Interviewer: The target is ADP-ribosylation factor: MGMTFSSLFANLFGKKEMRILMVGLDAAGKTTILYKLKLGEIVTTIPTIGFNVETVEYKNINFTVWDVGGQDKIRPLWRHYFQNTQGIIFVIDSNDRERVNEARDELAQLLNEDDLRDSILLVLANKQDLPNAMDSAEITDKLGLRSMRNRDWYIQSTCATSGEGLYEGLDWLSNNMKRRA

The starting binder is: SILERRLRRLERKEERLIEKIDSILTSMRRNGYKDKKLRRRLRRALISLEIVMEKIKRVERMLQ

The two are predicted to dock like this:
């Protein structure tokens, strides 16, 4: 992979601090995606059960990554990361049919946060290379994206280990974040 | 009961630890998430919270 993903975000550089949240259930592929972006040093909050946060700062943009789900009592701590958020990347394991409804519920709770109401949503339907994976149309239905109001959203099929689909999804995200700035 | 009093005491400790973690994260937002002293304090508080949460689960099972 010779191309860097940092060039996709060049249209967002400036003085205004921006945050992109990347969230999803554990094992959906978020850390792999973050490493593929090659934006710089990843700083990890010290992991314990249910509160593992990774960040990368690149220019005025902060990528913040954590697992959704787990213990309800720690959810209020997520609010520390909502400020200045313009984009949400929700990563879903397309092959994990058993937890797709949990993923839907977690996404819905996150999108109800007042600080995130103006954020656009990119869904990465990850692990599409697996033979029994849900296609993007099925994931769209199961996550309830078509009923979503007052929020720009896009779904992109990806394979994080190969990088397939990441450029297209992140291109959408950066262009739509720029249009709203 | 003895177990119910223990549960309430653990729940209060859980709440205090969550408040402490919230305070540490507020400080980290102001001073940067790379501050080694704040990261160490956060680690200790998160470990303590995990221990309390496991104790709560054990007492809850005993009350069933």
């Amino acid at each position: 992979m010779g191309m860097t993903f940092s060039s996709l975000f060049a249209n967002l550089f400036g003085k205004k601090e921006m945050r992109i949240l990347m969230v999803g259930l554990d094992a959906a592929g978020k850390t792999t995606i973050l490493y593929k972006l090659k934006l710089g040093e990843i700083v990890t909050t010290i992991p314990t059960i249910g509160f593992n946060v990774e960040t990368v700062e690149y220019k005025n943009i902060n990528f913040t990554v954590w697992d959704v789900g787990g213990q309800d009592k720690i959810r209020p701590l997520w609010r520390h990361y909502f400020q200045n958020t313009q984009g949400i990347i929700f990563v879903i394991d397309s092959n994990d049919r058993e937890r797709v409804n949990e993923a839907r519920d977690e996404l819905a709770q996150l999108l109800n946060e007042d600080d995130l109401r103006d954020s656009i949503l990119l869904v990465l339907a990850n692990k599409q290379d697996l033979p029994n994976a849900m296609d993007s149309a099925e994931i769209t239905d199961k996550l309830g994206l078509r009923s979503m109001r007052n929020r720009d959203w896009y779904i992109q099929s990806t394979c994080a280990t190969s990088g397939e689909g990441l450029y297209e999804g992140l291109d959408w995200l950066s262009n739509n974040m720029k249009r709203r700035a | 009961s003895i177990l119910e009093r223990r549960l309430r005491r653990l729940e209060r400790k859980e709440e205090r630890l969550i408040e402490k973690i919230d305070s540490i994260l507020t400080s980290m937002r102001r001073n940067g998430y790379k501050d080694k002293k704040l990261r160490r304090r956060l680690r200790r508080a998160l470990i303590s919270l995990e221990i309390v949460m496991e104790k709560i689960k054990r007492v809850e099972r005993m009350l069933q």

All structures and binding outcomes here are computed, not measured.

So if I introduce R to K at position 29 and Y to W at position 33, does binding go down?

Designer: No, it's predicted to hold steady. Neither this design nor the starting binder docks convincingly, so there are no contacts to compare. The start remains the working design.

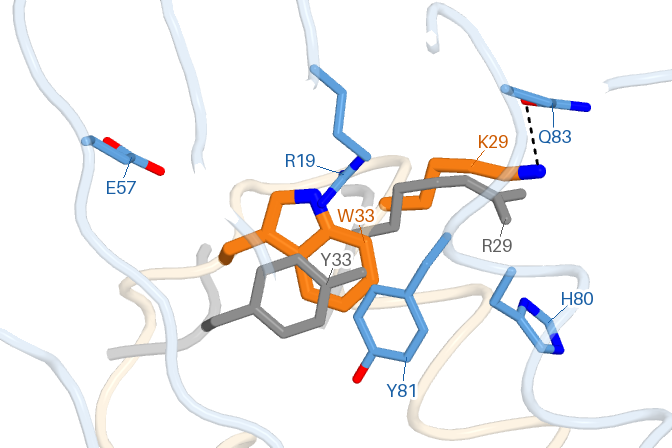
Binder mutations R to K at position 29 and Y to W at position 33, old side chains gray and new orange, with target H80 and Y81 blue. Throughout, dashed lines are the polar contacts of just the one model drawn; the text goes by what most predictions agree on, which may be fewer bonds.

Interviewer: Might E to D at position 15 with Y to F at position 33 be expected to bind more poorly?

Designer: No, it should bind better, and both mutations carry forward. A credible interface appears: binder D15 forms a salt bridge with target K73, and binder F33 rests against target Y81. The shorter acid or the less polar ring may help, but their effects aren't separated.

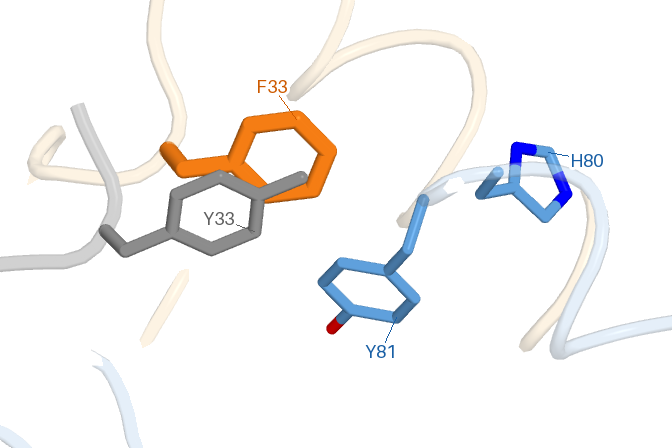
Y to F at binder position 33, with target H80 and Y81.

Interviewer: How's binding affected by R to K at position 29 and I to T at position 47?

Designer: Negatively, in the prediction. Binder R29 lies against target H80 and hydrogen-bonds to it, whereas the variant has no reliable placement. Binder I47 makes no steady target contact, so threonine might instead unsettle the second helix.

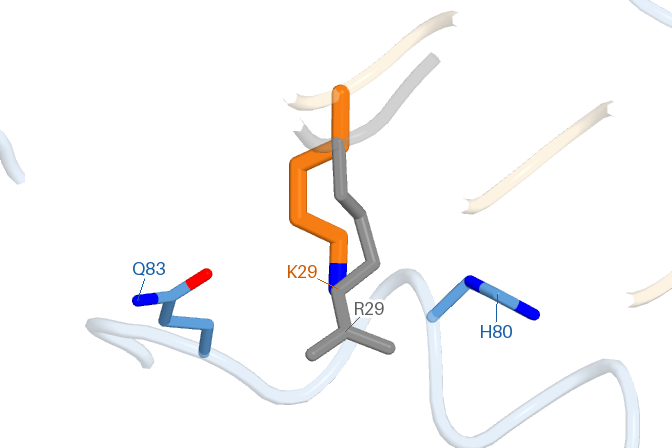
R to K at binder position 29, with target H80 and Q83.

Interviewer: Would you expect E to L at position 11 and K to F at position 34 to help engagement?

Designer: No, predicted engagement seems unaffected, so neither is kept. Binder position 11 goes from no steady contact to grazing target K73. In the binder's loop, F34 trades a salt bridge with target E57 for packing against target V43, T55, V56 and E57, possibly an even exchange.

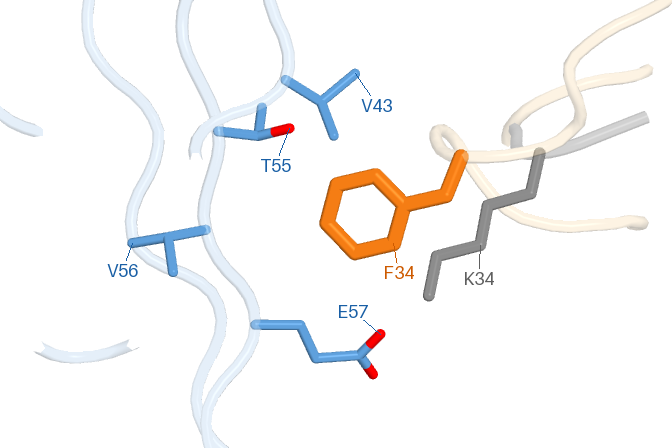
K to F at binder position 34, with target V43, T55, V56 and E57.

Interviewer: Are D to Y at position 22 and L to S at position 46 likely to make the binder stickier?

Designer: No, likely less sticky, and the modelled docking becomes uncertain. Binder D22 touches target L77 and hydrogen-bonds to target H80, while binder L46 leans on target F51. Tyrosine may crowd the first site, or little serine may leave the second uncovered.

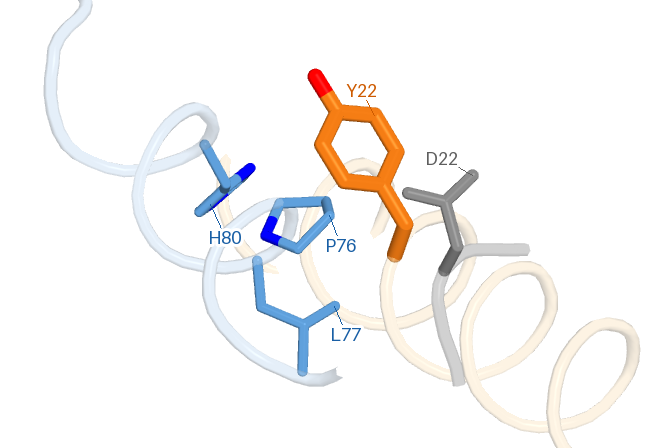
D to Y at binder position 22, with target P76, L77 and H80.

Interviewer: Do L to Y at position 25 and K to H at position 34 leave binding unchanged?

Designer: No, predicted binding falls sharply, leaving no trustworthy arrangement. Binder L25, on the first helix, nestles among target F51, L77 and H80, where tyrosine may be too bulky. Mostly neutral histidine would also struggle to replace binder K34's salt bridge with target E57.

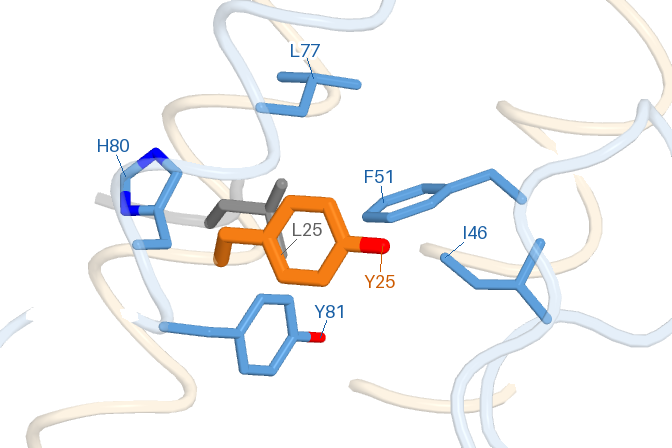
L to Y at binder position 25, with target F51, L77 and H80.

Interviewer: If I introduce E to S at both positions 14 and 50, does binding drop?

Designer: No, computed binding holds steady, and the working design stands. Binder S14 replaces packing and a salt bridge with a hydrogen bond to the same target residue, K73. Binder S50 only brushes target T48 and I49, where the glutamate sits against I49. Neither acid seems essential.

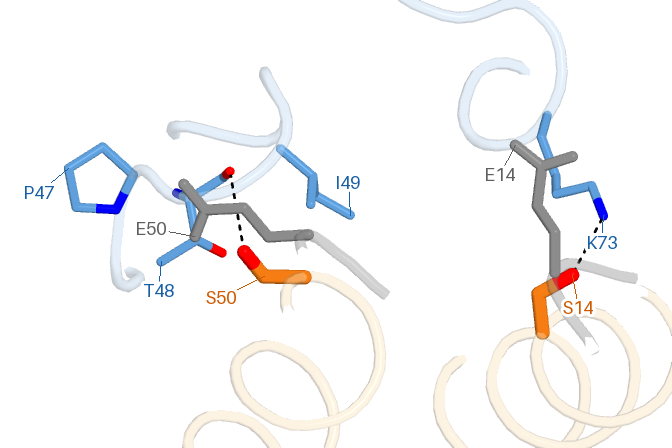
E to S at binder positions 14 and 50, with target T48, I49 and K73.

Interviewer: Might D to Q at position 22 with L to T at position 25 bind more poorly?

Designer: Yes, much poorer binding is expected, with no dependable docking. Binder D22 and L25 both meet target L77 and H80, and the leucine also reaches target F51. Smaller, polar threonine may cover that greasy patch badly, though glutamine could share the blame.

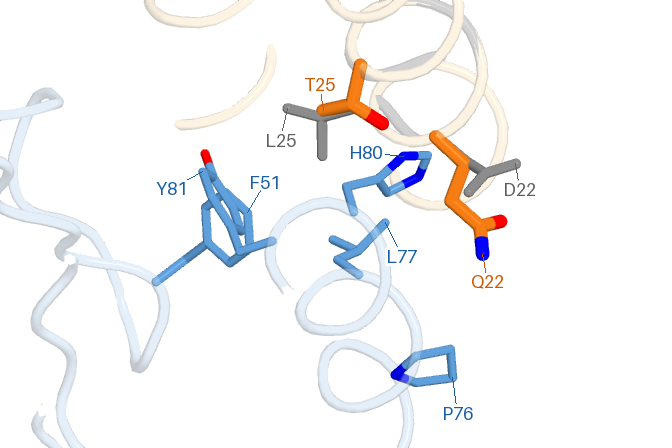
D to Q at binder position 22 and L to T at position 25, overlaid on the working design's pose, with target F51, L77 and H80.

Interviewer: How's binding affected by R to E at position 29 and E to N at position 50?

Designer: Positively, by prediction, and this becomes the working design. Binder E29 keeps arginine's packing and hydrogen bond with target H80, so positive charge seems unnecessary there. Binder position 50 shifts from target I49 to T48, and binder M53 gains a contact with target I74. The second helix may sit better, but neither mutation earns individual credit.

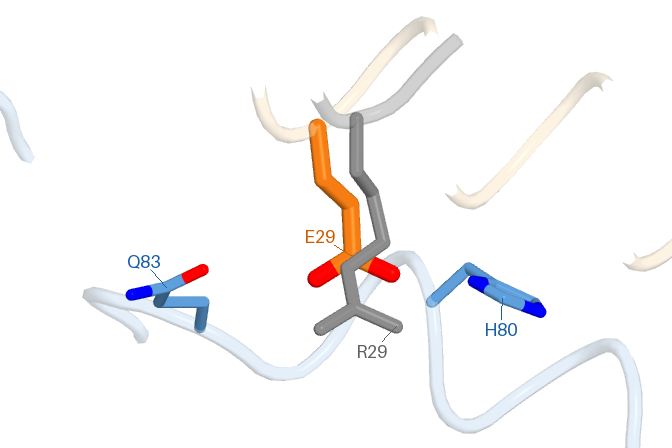
R to E at binder position 29, with target H80 and Q83.

Interviewer: Would you expect D to Q at position 22 and E to N at position 29 to help?

Designer: No, they should hinder engagement. Binder Q22 touches target L77 and H80 but loses aspartate's hydrogen bond to H80. Binder N29 hydrogen-bonds to target R19 and the H80 backbone, yet gives up packing on that histidine. These amides may suit it less well than the acids.

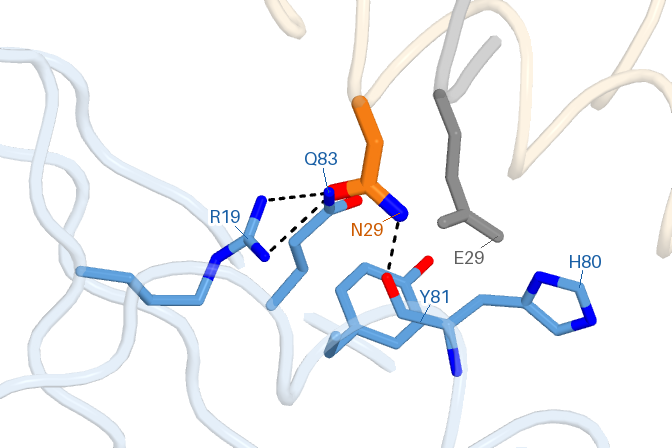
E to N at binder position 29, with target R19 and H80.

Interviewer: Are E to W at position 29 and F to I at position 33 likely to make it stickier?

Designer: No, it's predicted to be less sticky. Binder W29 leaves target H80 for Q83, and binder I33 lacks phenylalanine's contact with target Y81. Binder K34 also loses its salt bridge with target E57. The new packing apparently can't repay those losses.

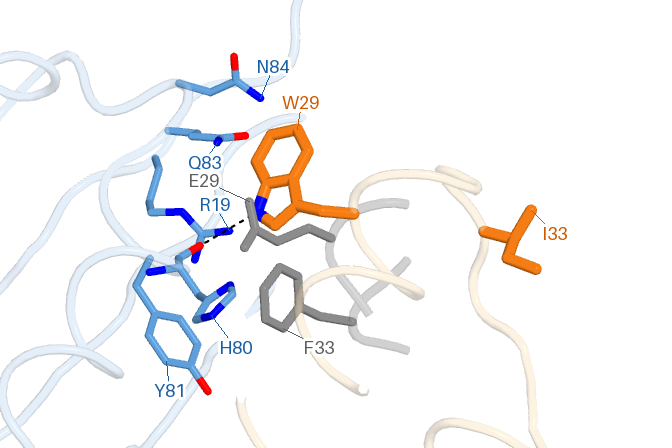
E to W at binder position 29 and F to I at position 33, with target H80, Y81 and Q83.

Interviewer: Do K to E at position 36 and L to K at position 46 leave binding unchanged?

Designer: No, predicted binding rises greatly, and both join the working design. Binder K46 preserves leucine's contact with target F51, adding a hydrogen bond to target V53's backbone and a salt bridge with target E54. Lysine plausibly suits this spot because its hydrocarbon stem covers the ring while its charged tip reaches polar partners.

Binder I21 and D22 also gain packing on target F51 and L77 respectively, and binder R39 pairs with target E57. Binder position 36 has no steady contact either way, though it could contribute indirectly.

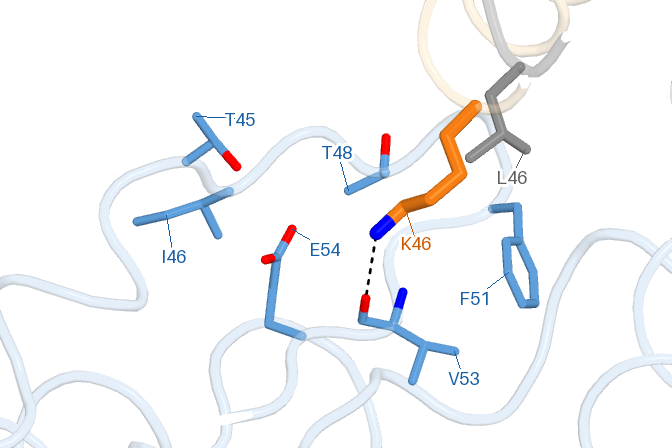
L to K at binder position 46, with target F51, V53 and E54.

Interviewer: So if I introduce L to K at position 25 and K to R at position 57, does binding go down?

Designer: Yes, it's predicted to drop steeply. Binder position 57 still touches target I49, but binder K25 loses target F51 while retaining H80 and Y81. Binder D22 gains a salt bridge with target R79 but releases L77. Binder F33 leaves target Y81, and binder N50 loses its hydrogen bond to target N52. A charge in the hydrophobic patch may disturb the whole interface.

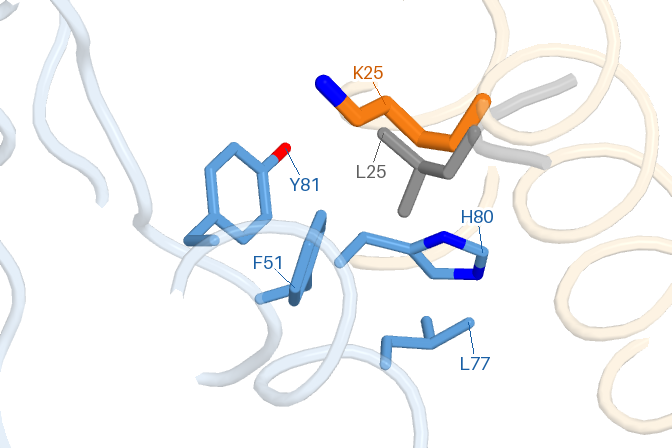
L to K at binder position 25, with target F51, H80 and Y81.

Interviewer: Might S to R at position 23 with V to T at position 52 bind more poorly?

Designer: No, expected binding is similar, so neither is kept. Neither position steadily touches the target, before or after. Binder D22 gains a salt bridge with target R79, without evident benefit.

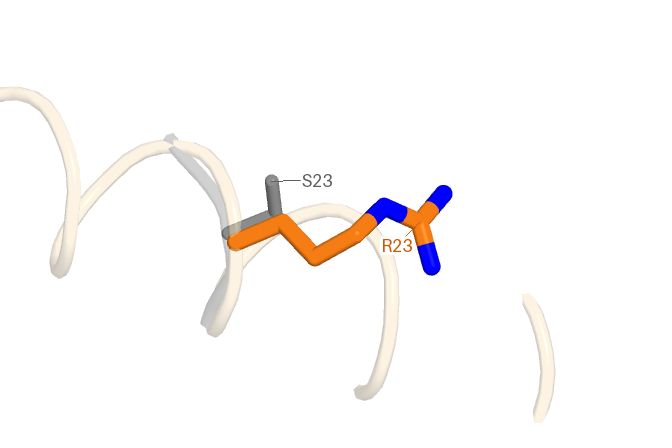
S to R at binder position 23, with no target residue close enough to draw.

Interviewer: How's binding affected by E to N at position 14 and L to Y at position 25?

Designer: Very negatively, in the prediction, and no convincing complex forms. Asparagine can't reproduce binder E14's salt bridge with target K73, though serine's earlier tolerance suggests that bridge is dispensable. The likelier problem is tyrosine crowding binder L25's place against target F51, H80 and Y81.

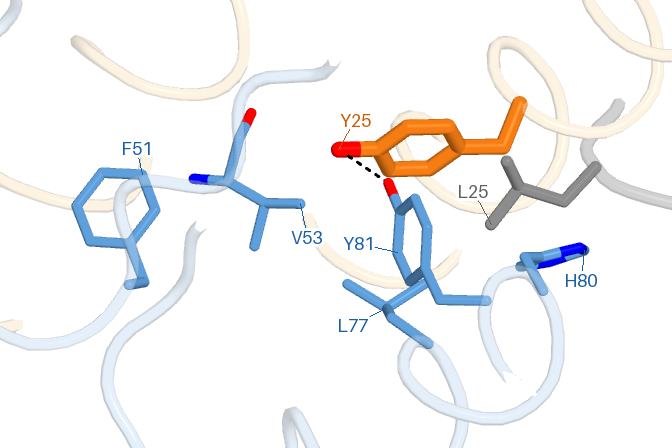
L to Y at binder position 25, with target F51, H80 and Y81.

Interviewer: Which design comes out best overall?

Designer: The working design carrying D15, E29, F33, E36, K46 and N50. It has a confidently modelled interface and is predicted to bind far better than the start: SILERRLRRLERKEDRLIEKIDSILTSMERNGFKDEKLRRRLRRAKISLNIVMEKIKRVERMLQ

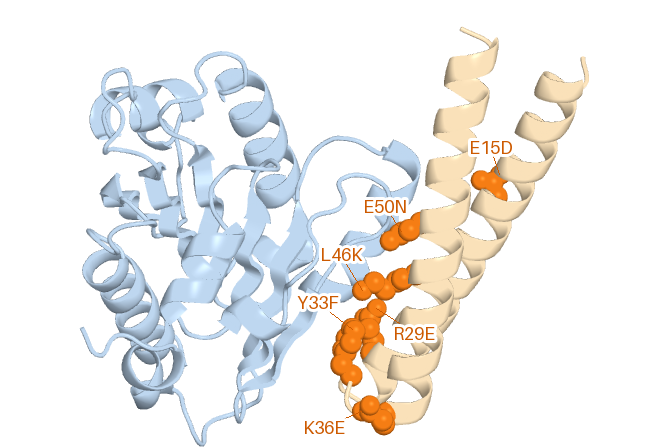
The final complex, target pale blue and binder pale orange, with side chains that differ from the start as orange spheres.

Interviewer: What does this target want from a binder?

Designer: The predictions favor hydrophobic binder residues I18, I21, L25 and F33 across target F51, L77 and Y81. Around them, binder acids at 14 and 15 meet target K73, and those at 22 and 29 hydrogen-bond to target H80.

On the second helix, they favor a long, positive side chain at 46, spanning target F51, V53 and E54. Binder R39 pairs with target E57, polar binder N50 hydrogen-bonds to target N52 and the F51 backbone, and binder M53 covers target I74.

They disfavor designs that replace binder D22 with glutamine or tyrosine, or abandon the contacts at 29 and 33 together. Above all, they favor keeping binder L25: every design with a bulkier, polar or charged replacement fares far worse, although each also carries a second mutation.